A glutamate on an exposed strand edge marks this site on the ragulator complex protein LAMTOR5-like from Comatulida, with a leucine-rich helix on one side of the sheet and an oily patch on the other.

The target, possibly a single domain, reads: MEGELDIQLDKTMNAPGVTGVICTDQQGLCLGVKGESLSQSAGLVTGLAQQAALLSSDGSKVPVVCLEYEKGNILIKSEKGVSMAVRKVKL

The starting 67-residue minibinder reads: VHVIRIRPAGDNPEAQAALERNGALLPPEALLDPSNPGYPVEVEEDASDEDVREFDRRHAALVRRLQ

Predicted structure:
């Protein structure tokens, strides 16, 4: 029961190309992290996701933010007090 | 699922590296202001693909577990 967050993070880590995952609360407090590099960005990832919601013209749907770069991407979403970010590399 | 894609404009290696580091080194207004000439990234709204849908399912599962 204490491991349900870990189970979900492990499932996310098992997807092809995933190298890191982080989950934070609405204040940016890290609730869990697997893999590399995302723990240093927890608050900034949360803040970026919240700012991106301001780009939604209808305001009713929370978007997924995709940061695309040459070697892969980072997927980020913040909704209902839960923020998650996943780093993927191109295979 | 509604997706906002942020990527380097052209072949800008500094923007490339900053996005690789989670976009965290870019000012938030630079990432979300398409008129910003100082940090050339492109922002577009897009339909989701399978990677985005899988991510959205994982986020939804976390939300249910943390309620």
């Amino acid at each position: 029961m204490e491991g349900e967050l870990d189970i979900q993070l492990d499932k996310t880590m098992n997807a092809p190309g995933v190298t890191g995952v982080i989950c934070t609360d609405q204040q940016g407090l890290c609730l869990g992290v697997k893999g590399e590099s995302l723990s240093q960005s927890a608050g900034l990832v949360t803040g970026l996701a919240q700012q991106a919601a301001l780009l939604s013209s209808d305001g009713s749907k929370v978007p997924v933010v995709c940061l695309e770069y040459e070697k892969g991407n980072i997927l980020i979403k913040s909704e209902k007090g839960v923020s998650m970010a996943v780093r993927k590399v191109k295979l | 699922v509604h997706v906002i894609r942020i990527r380097p404009a052209g072949d800008n290696p500094e923007a490339q590296a900053a996005l690789e580091r989670n976009g965290a080194l870019l000012p938030p207004e630079a990432l979300l202001d398409p008129s910003n000439p100082g940090y050339p990234v492109e922002v577009e709204e897009d339909a989701s693909d399978e990677d985005v849908r899988e991510f959205d399912r994982r986020h939804a599962a976390l939300v249910r577990r943390l309620q």

All structures and outcomes here are computational predictions rather than measurements, so experiments might show different effects on binding.

The binder's His2, Ile4 and Ile6 pair backbone to backbone with target Val64, Cys66 and that glutamate, Glu68. Its first helix lies by target Leu44 and Leu48, while its second covers the sheet around target Met84. Each mutant is built on the working design, the best so far, and compared with it.

What do H2K, I6F and N22D do? The modelled interaction stays about the same, so they are not kept. Binder Lys2 and Phe6 preserve the strand pairing, which uses backbone atoms, and Phe6 adds target Val65. Meanwhile binder Glu20 lets go of target Tyr69 and Arg87.

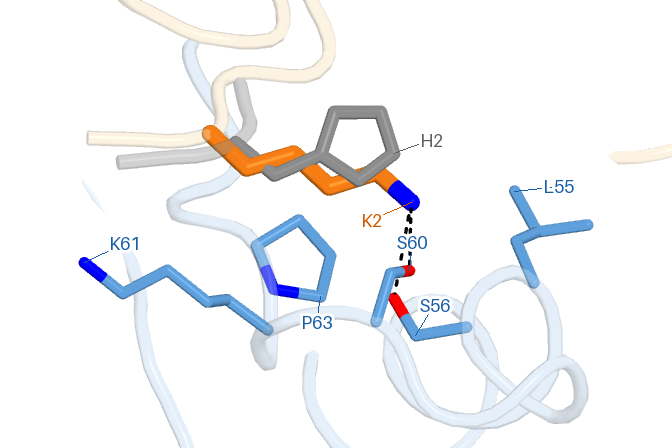
H2K beside target Ser56, Lys61 and Pro63, with the old side chain gray, the new one orange and target residues blue. Here and below, any dashes link polar atoms that lie close in one sampled model; only those that persist from model to model count as bonds in the text.

How about L25A, P27A and P40R? This mutant is more likely to bind, by the model, and becomes the working design. None of these positions held the target steadily before, and now Ala25 only grazes target Ser41 and Leu44. The benefit may be indirect, since binder Pro28 reaches target Leu48 and binder His2 hydrogen bonds to target Ser56.

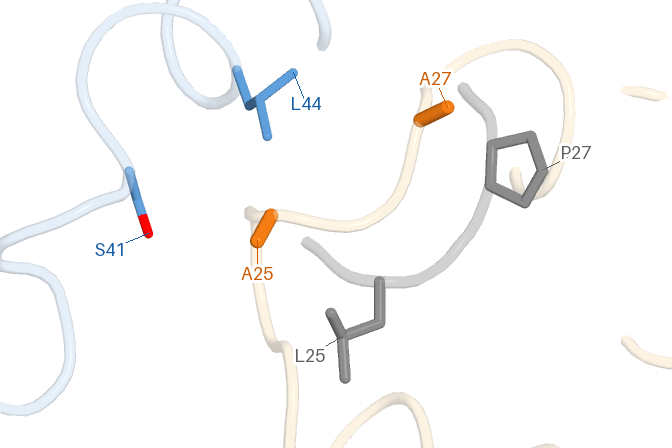
L25A and P27A near target Ser41 and Leu44, with the old binder laid onto the new pose.

Do R5H, G23N and A25G matter? Predicted binding holds roughly level, and the working design stays. His5 replaces arginine's salt bridge to target Glu68 with a hydrogen bond and packing, perhaps a fair exchange. Asn23 only brushes the target, and Gly25 loses alanine's light touch.

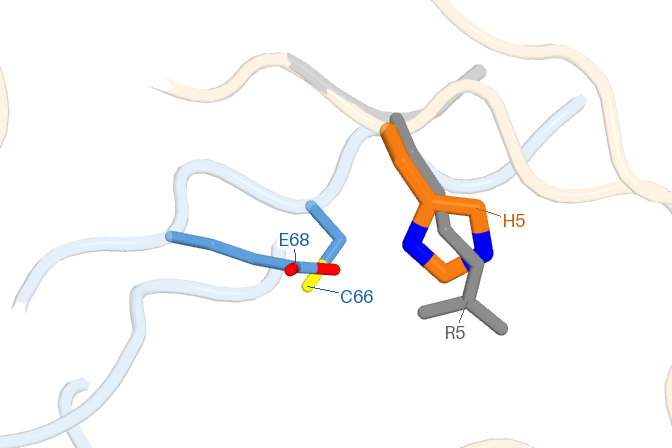
R5H with target Cys66 and Glu68.

What follows from R7N, Q16R and V63L? The modelled interaction gets weaker, and they are dropped. Neutral Asn7 offers target Glu68 a hydrogen bond in place of a salt bridge, while Arg16 loses glutamine's hold on target Tyr69 and the Glu70 backbone. Leu63 adds target Glu79, apparently too little compensation.

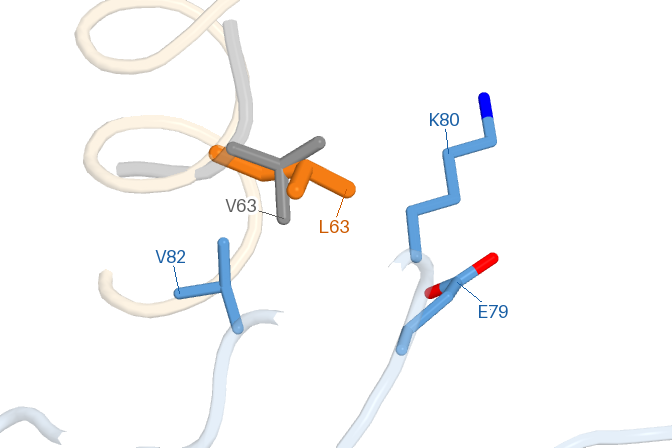
V63L with target Glu79, Lys80 and Val82.

And R7E, A24V and F55W? They are predicted to diminish binding and are set aside. Glu7 faces target Glu68 with a like charge where there was attraction. Trp55 shifts from target Val64, Lys77 and Met84 toward Thr12 and Ala15. Either change could outweigh Val24's added contact with target Ser41 and Leu44.

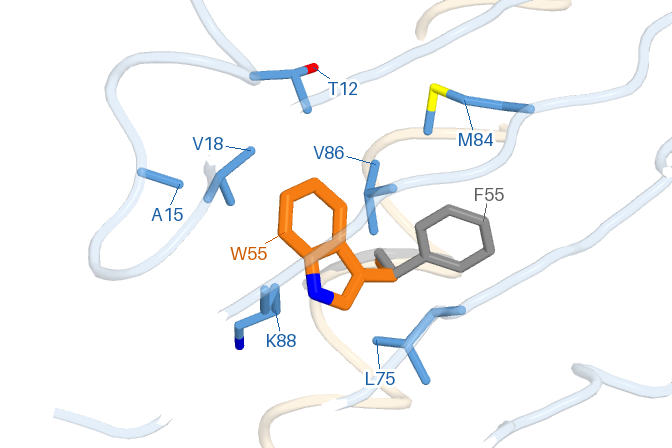
F55W among target Thr12, Ala15, Leu75 and Val86.

Where do V1F, I6M and L32F lead? By the model, this mutant is less likely to bind, so it is discarded. Met6 keeps isoleucine's contacts, which points suspicion elsewhere: Phe1 loses target Val64, and Phe32 trades target Leu48 and Ala52 for Leu55.

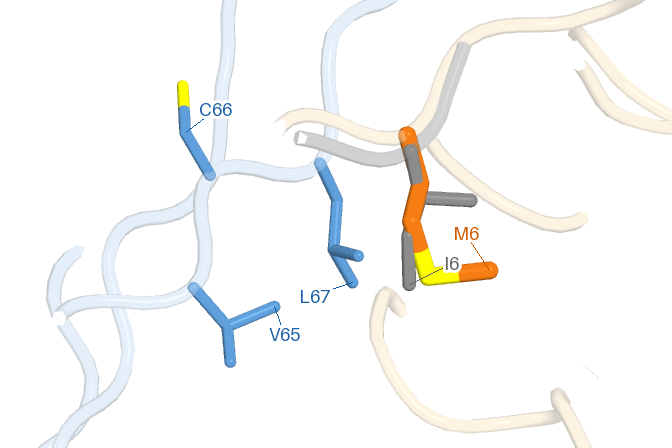
I6M along target Val65, Cys66 and Leu67.

What happens with E20L, R58K and H59M? Predicted binding diminishes, leaving the working design in place. Leu20 forfeits a salt bridge to target Lys71 and a hydrogen bond with Arg87. Lys58 only skims target Thr12, where arginine rested, and Met59 lacks histidine's hydrogen bond to the target Val82 backbone. These polar losses plausibly contribute.

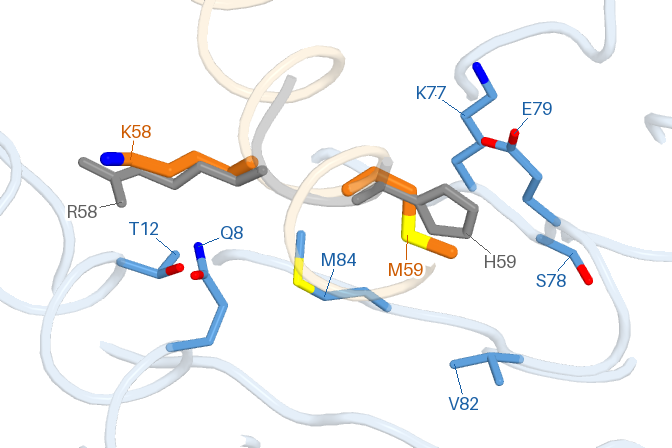
H59M and R58K with target Thr12, Lys77, Val82 and Met84.

How do H2W, Q16Y and L32P fare? The modelled interaction gets far weaker, and none is retained. Trp2 keeps the strand pairing but loses the hydrogen bond to target Ser56. Tyr16 leaves target Tyr69 and Glu70 for Leu55, and Pro32 abandons the target helix. The binder's first helix seems displaced, perhaps because proline interrupts helical hydrogen bonding.

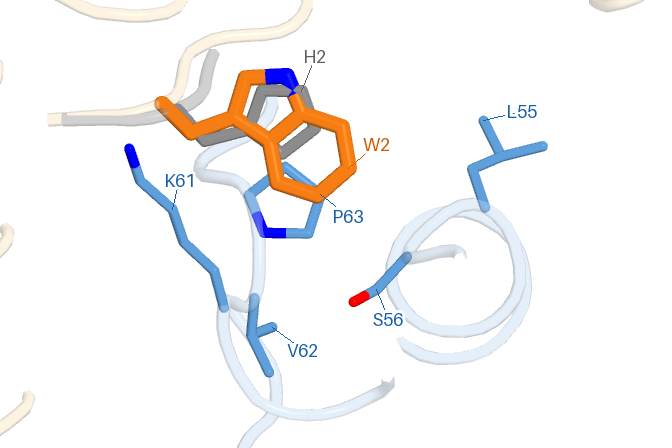
H2W with target Ser56, Lys61, Val62 and Pro63.

What of R5M, E20W and L62R? The mutant is far less likely to bind, by the model, and is rejected. It cannot be placed reliably, so only the old contacts offer clues. The mutations remove salt bridge partners of target Glu68 and Lys71, and put a charge where leucine nestled against target Leu5, Val82 and Met84.

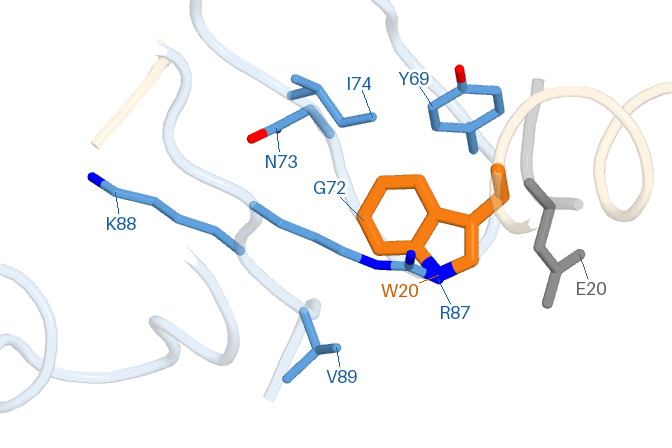
E20W with target Tyr69, Ile74 and Arg87.

What comes of E20I, R21V and L66F? They weaken the modelled interaction and go no further. Val21 meets target Leu44, and Phe66 adds the target's Leu31, but Ile20 has none of glutamate's contacts with target Tyr69, Lys71 and Arg87. A hydrophobic side chain may suit that polar spot poorly.

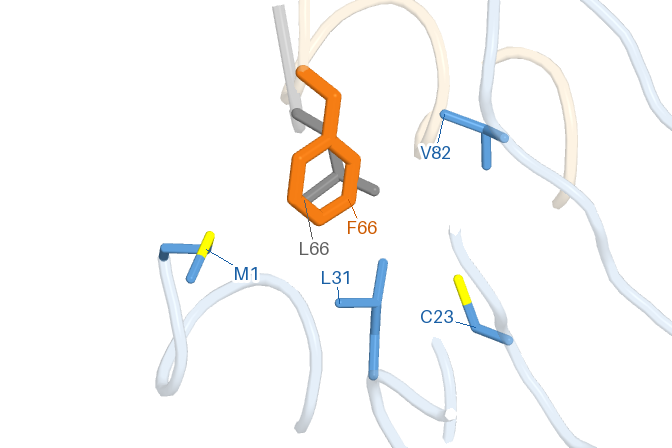
L66F with target Met1, Leu31 and Val82.

How does the binder respond to Q16D, A24P and P28L? Together they are predicted to boost binding, and all enter the working design. Asp16 keeps glutamine's contacts despite the like charge of target Glu70. Pro24 swaps target Val45 for Leu44, and Leu28 retains target Leu48 and Gln51. Binder Leu19, Ala25 and Ala27 now settle against target Leu67, Leu44 and Leu48 respectively, suggesting a better seated helix, although binder Leu32 loses some contact.

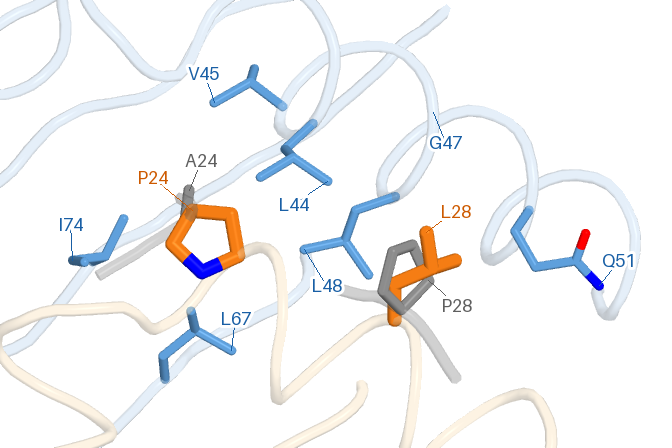
A24P and P28L facing target Leu44, Val45, Leu48 and Gln51.

What about V3A, P24A and A25F? Predicted binding falls sharply, so the working design stands. Position 3 remains marginal, Ala24 has a looser hold on target Leu44 than proline had, and Phe25 still touches that leucine. Binder Leu19 also loses target Leu67. These modest shifts do not fully explain so large a drop.

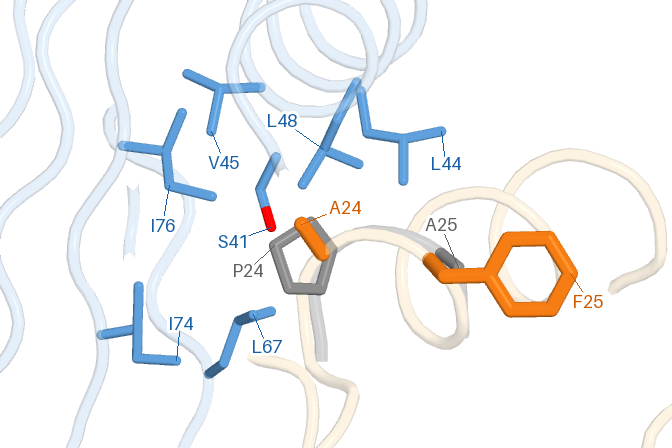
P24A and A25F with target Ser41, Leu44 and Leu48.

What is the effect of L19R, V52W and F55W? A far weaker modelled interaction rules them out. Arg19 loses leucine's hydrophobic contact with target Leu67. Trp52 presses on target Val64, Cys66 and Leu75, where valine hardly reached, while Trp55 keeps most of phenylalanine's neighbours. Two such large rings may crowd one patch.

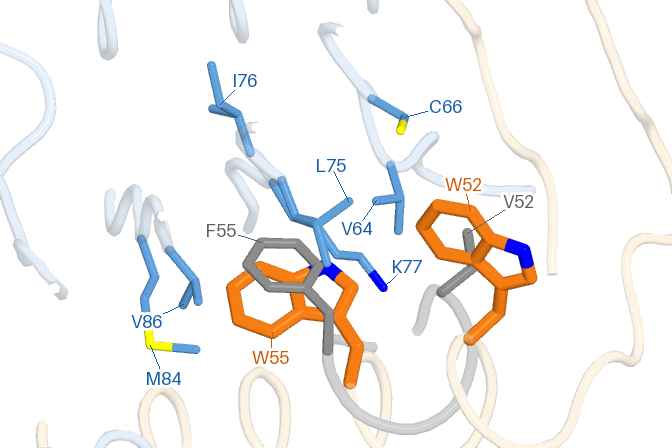
F55W and V52W over target Val64, Cys66, Leu75 and Met84.

Do R5Y, R7K and F55Y shift anything? The mutant is about as likely to bind, by the model, and is not adopted. Lys7 preserves its salt bridge to target Glu68, whereas Tyr5 exchanges one for packing. Tyr55 stays on phenylalanine's patch and adds hydrogen bonds to the backbone of target Lys77 and Met84. Gains and losses may cancel.

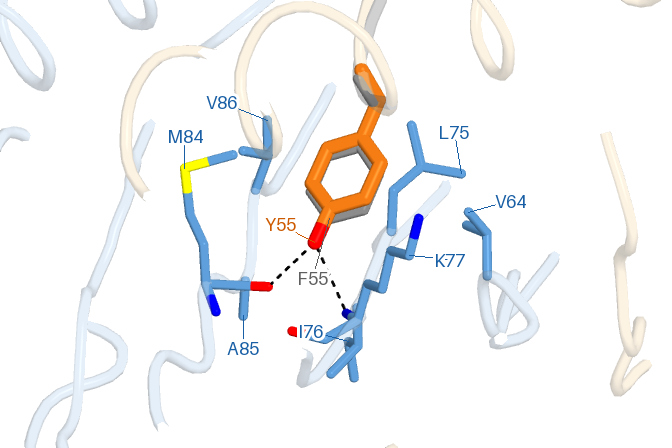
F55Y with target Leu75, Lys77 and Met84.

Where do V1I, L31F and R65K leave things? They diminish predicted binding and are left behind. Lys65 gains a salt bridge to target Glu4, but Ile1 loosens from target Val64, and binder Phe31 trades target Leu55 for Gln51. The lost hydrophobic contacts may be worth more than the new charge pair.

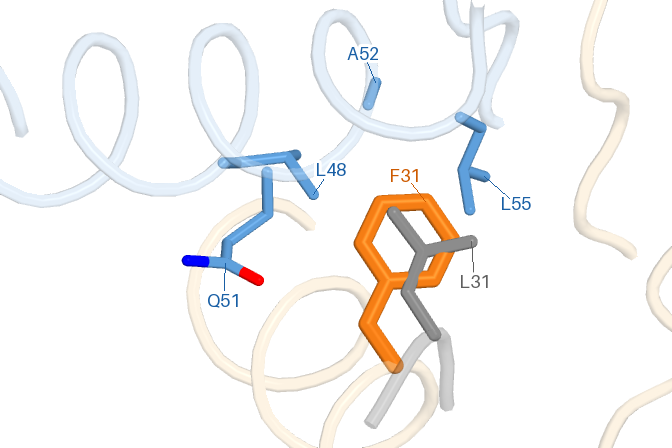
L31F beside target Leu48, Gln51, Ala52 and Leu55.

What do G38L, R53V and F55Y bring? The modelled interaction gets stronger, making this the working design. Tyr55 again bonds to the backbone of target Lys77 and Met84, as phenylalanine's ring cannot, and binder Glu54 gains a salt bridge to target Lys88. Positions 38 and 53 have no lasting target contact before or after, though they might influence the binder's fold. Since F55Y also appears in a mutant that comes out level, it cannot take sole credit.

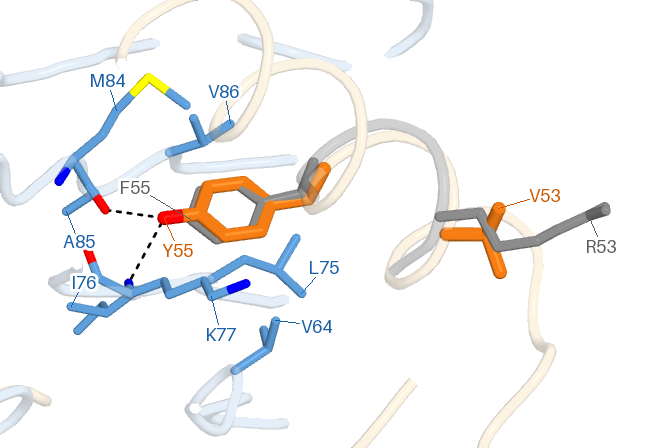
F55Y and R53V with target Val64, Lys77 and Met84.

How do V3I, A27L and A61K play out? They are predicted to diminish binding greatly and are not carried forward. Ile3 remains peripheral, binder Lys61 leans more firmly on target Gln8, and Leu27 meets target Leu48 and Leu67 as alanine did. However, binder Pro24 and Ala25 both lose target Leu44, so the bulkier Leu27 may be levering the helix aside.

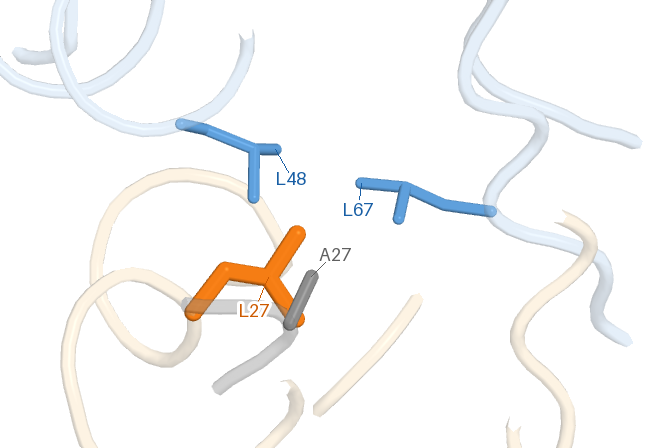
A27L with target Leu48 and Leu67.

The best design overall carries Q16D, A24P, L25A, P27A, P28L, G38L, P40R, R53V and F55Y. Its interface is confidently predicted, and it is far more likely to bind than the start, by the model.

Its sequence reads: VHVIRIRPAGDNPEADAALERNGPALALEALLDPSNPLYRVEVEEDASDEDVVEYDRRHAALVRRLQ

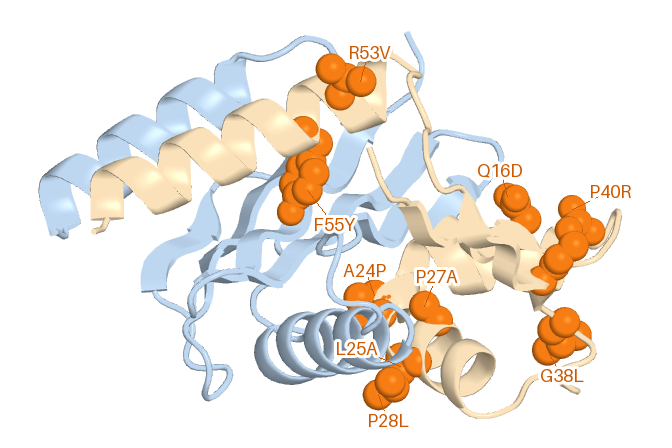
The whole final complex, target pale blue and binder pale orange, with side chains that differ from the start as orange spheres.

What, then, does this target want? Because the mutations come in groups, each preference is an inference. The predictions favor backbone pairing from binder positions 2, 4 and 6 to target Val64, Cys66 and Glu68, with arginine or lysine at position 7 to meet the glutamate. Position 5 appears more tolerant.

In the binder's first helix, they favor glutamine or aspartate at 16, leucine at 19 and glutamate at 20. Compact Pro24, Ala25 and Ala27 fit against target Leu44 and Leu48, followed by binder leucines at 28, 31 and 32. In the second helix, they favor tyrosine or phenylalanine at 55 on the hydrophobic sheet, histidine at 59 to bond with the target backbone, and leucine at 62 beside target Val82 and Met84.

The changes to avoid are those that accompany weaker predicted binding: a negative charge at binder position 7, hydrophobic residues at 20, bulk at 25 or 27, proline at 32, tryptophan at 52 or 55, and arginine in place of the leucines at 19 and 62.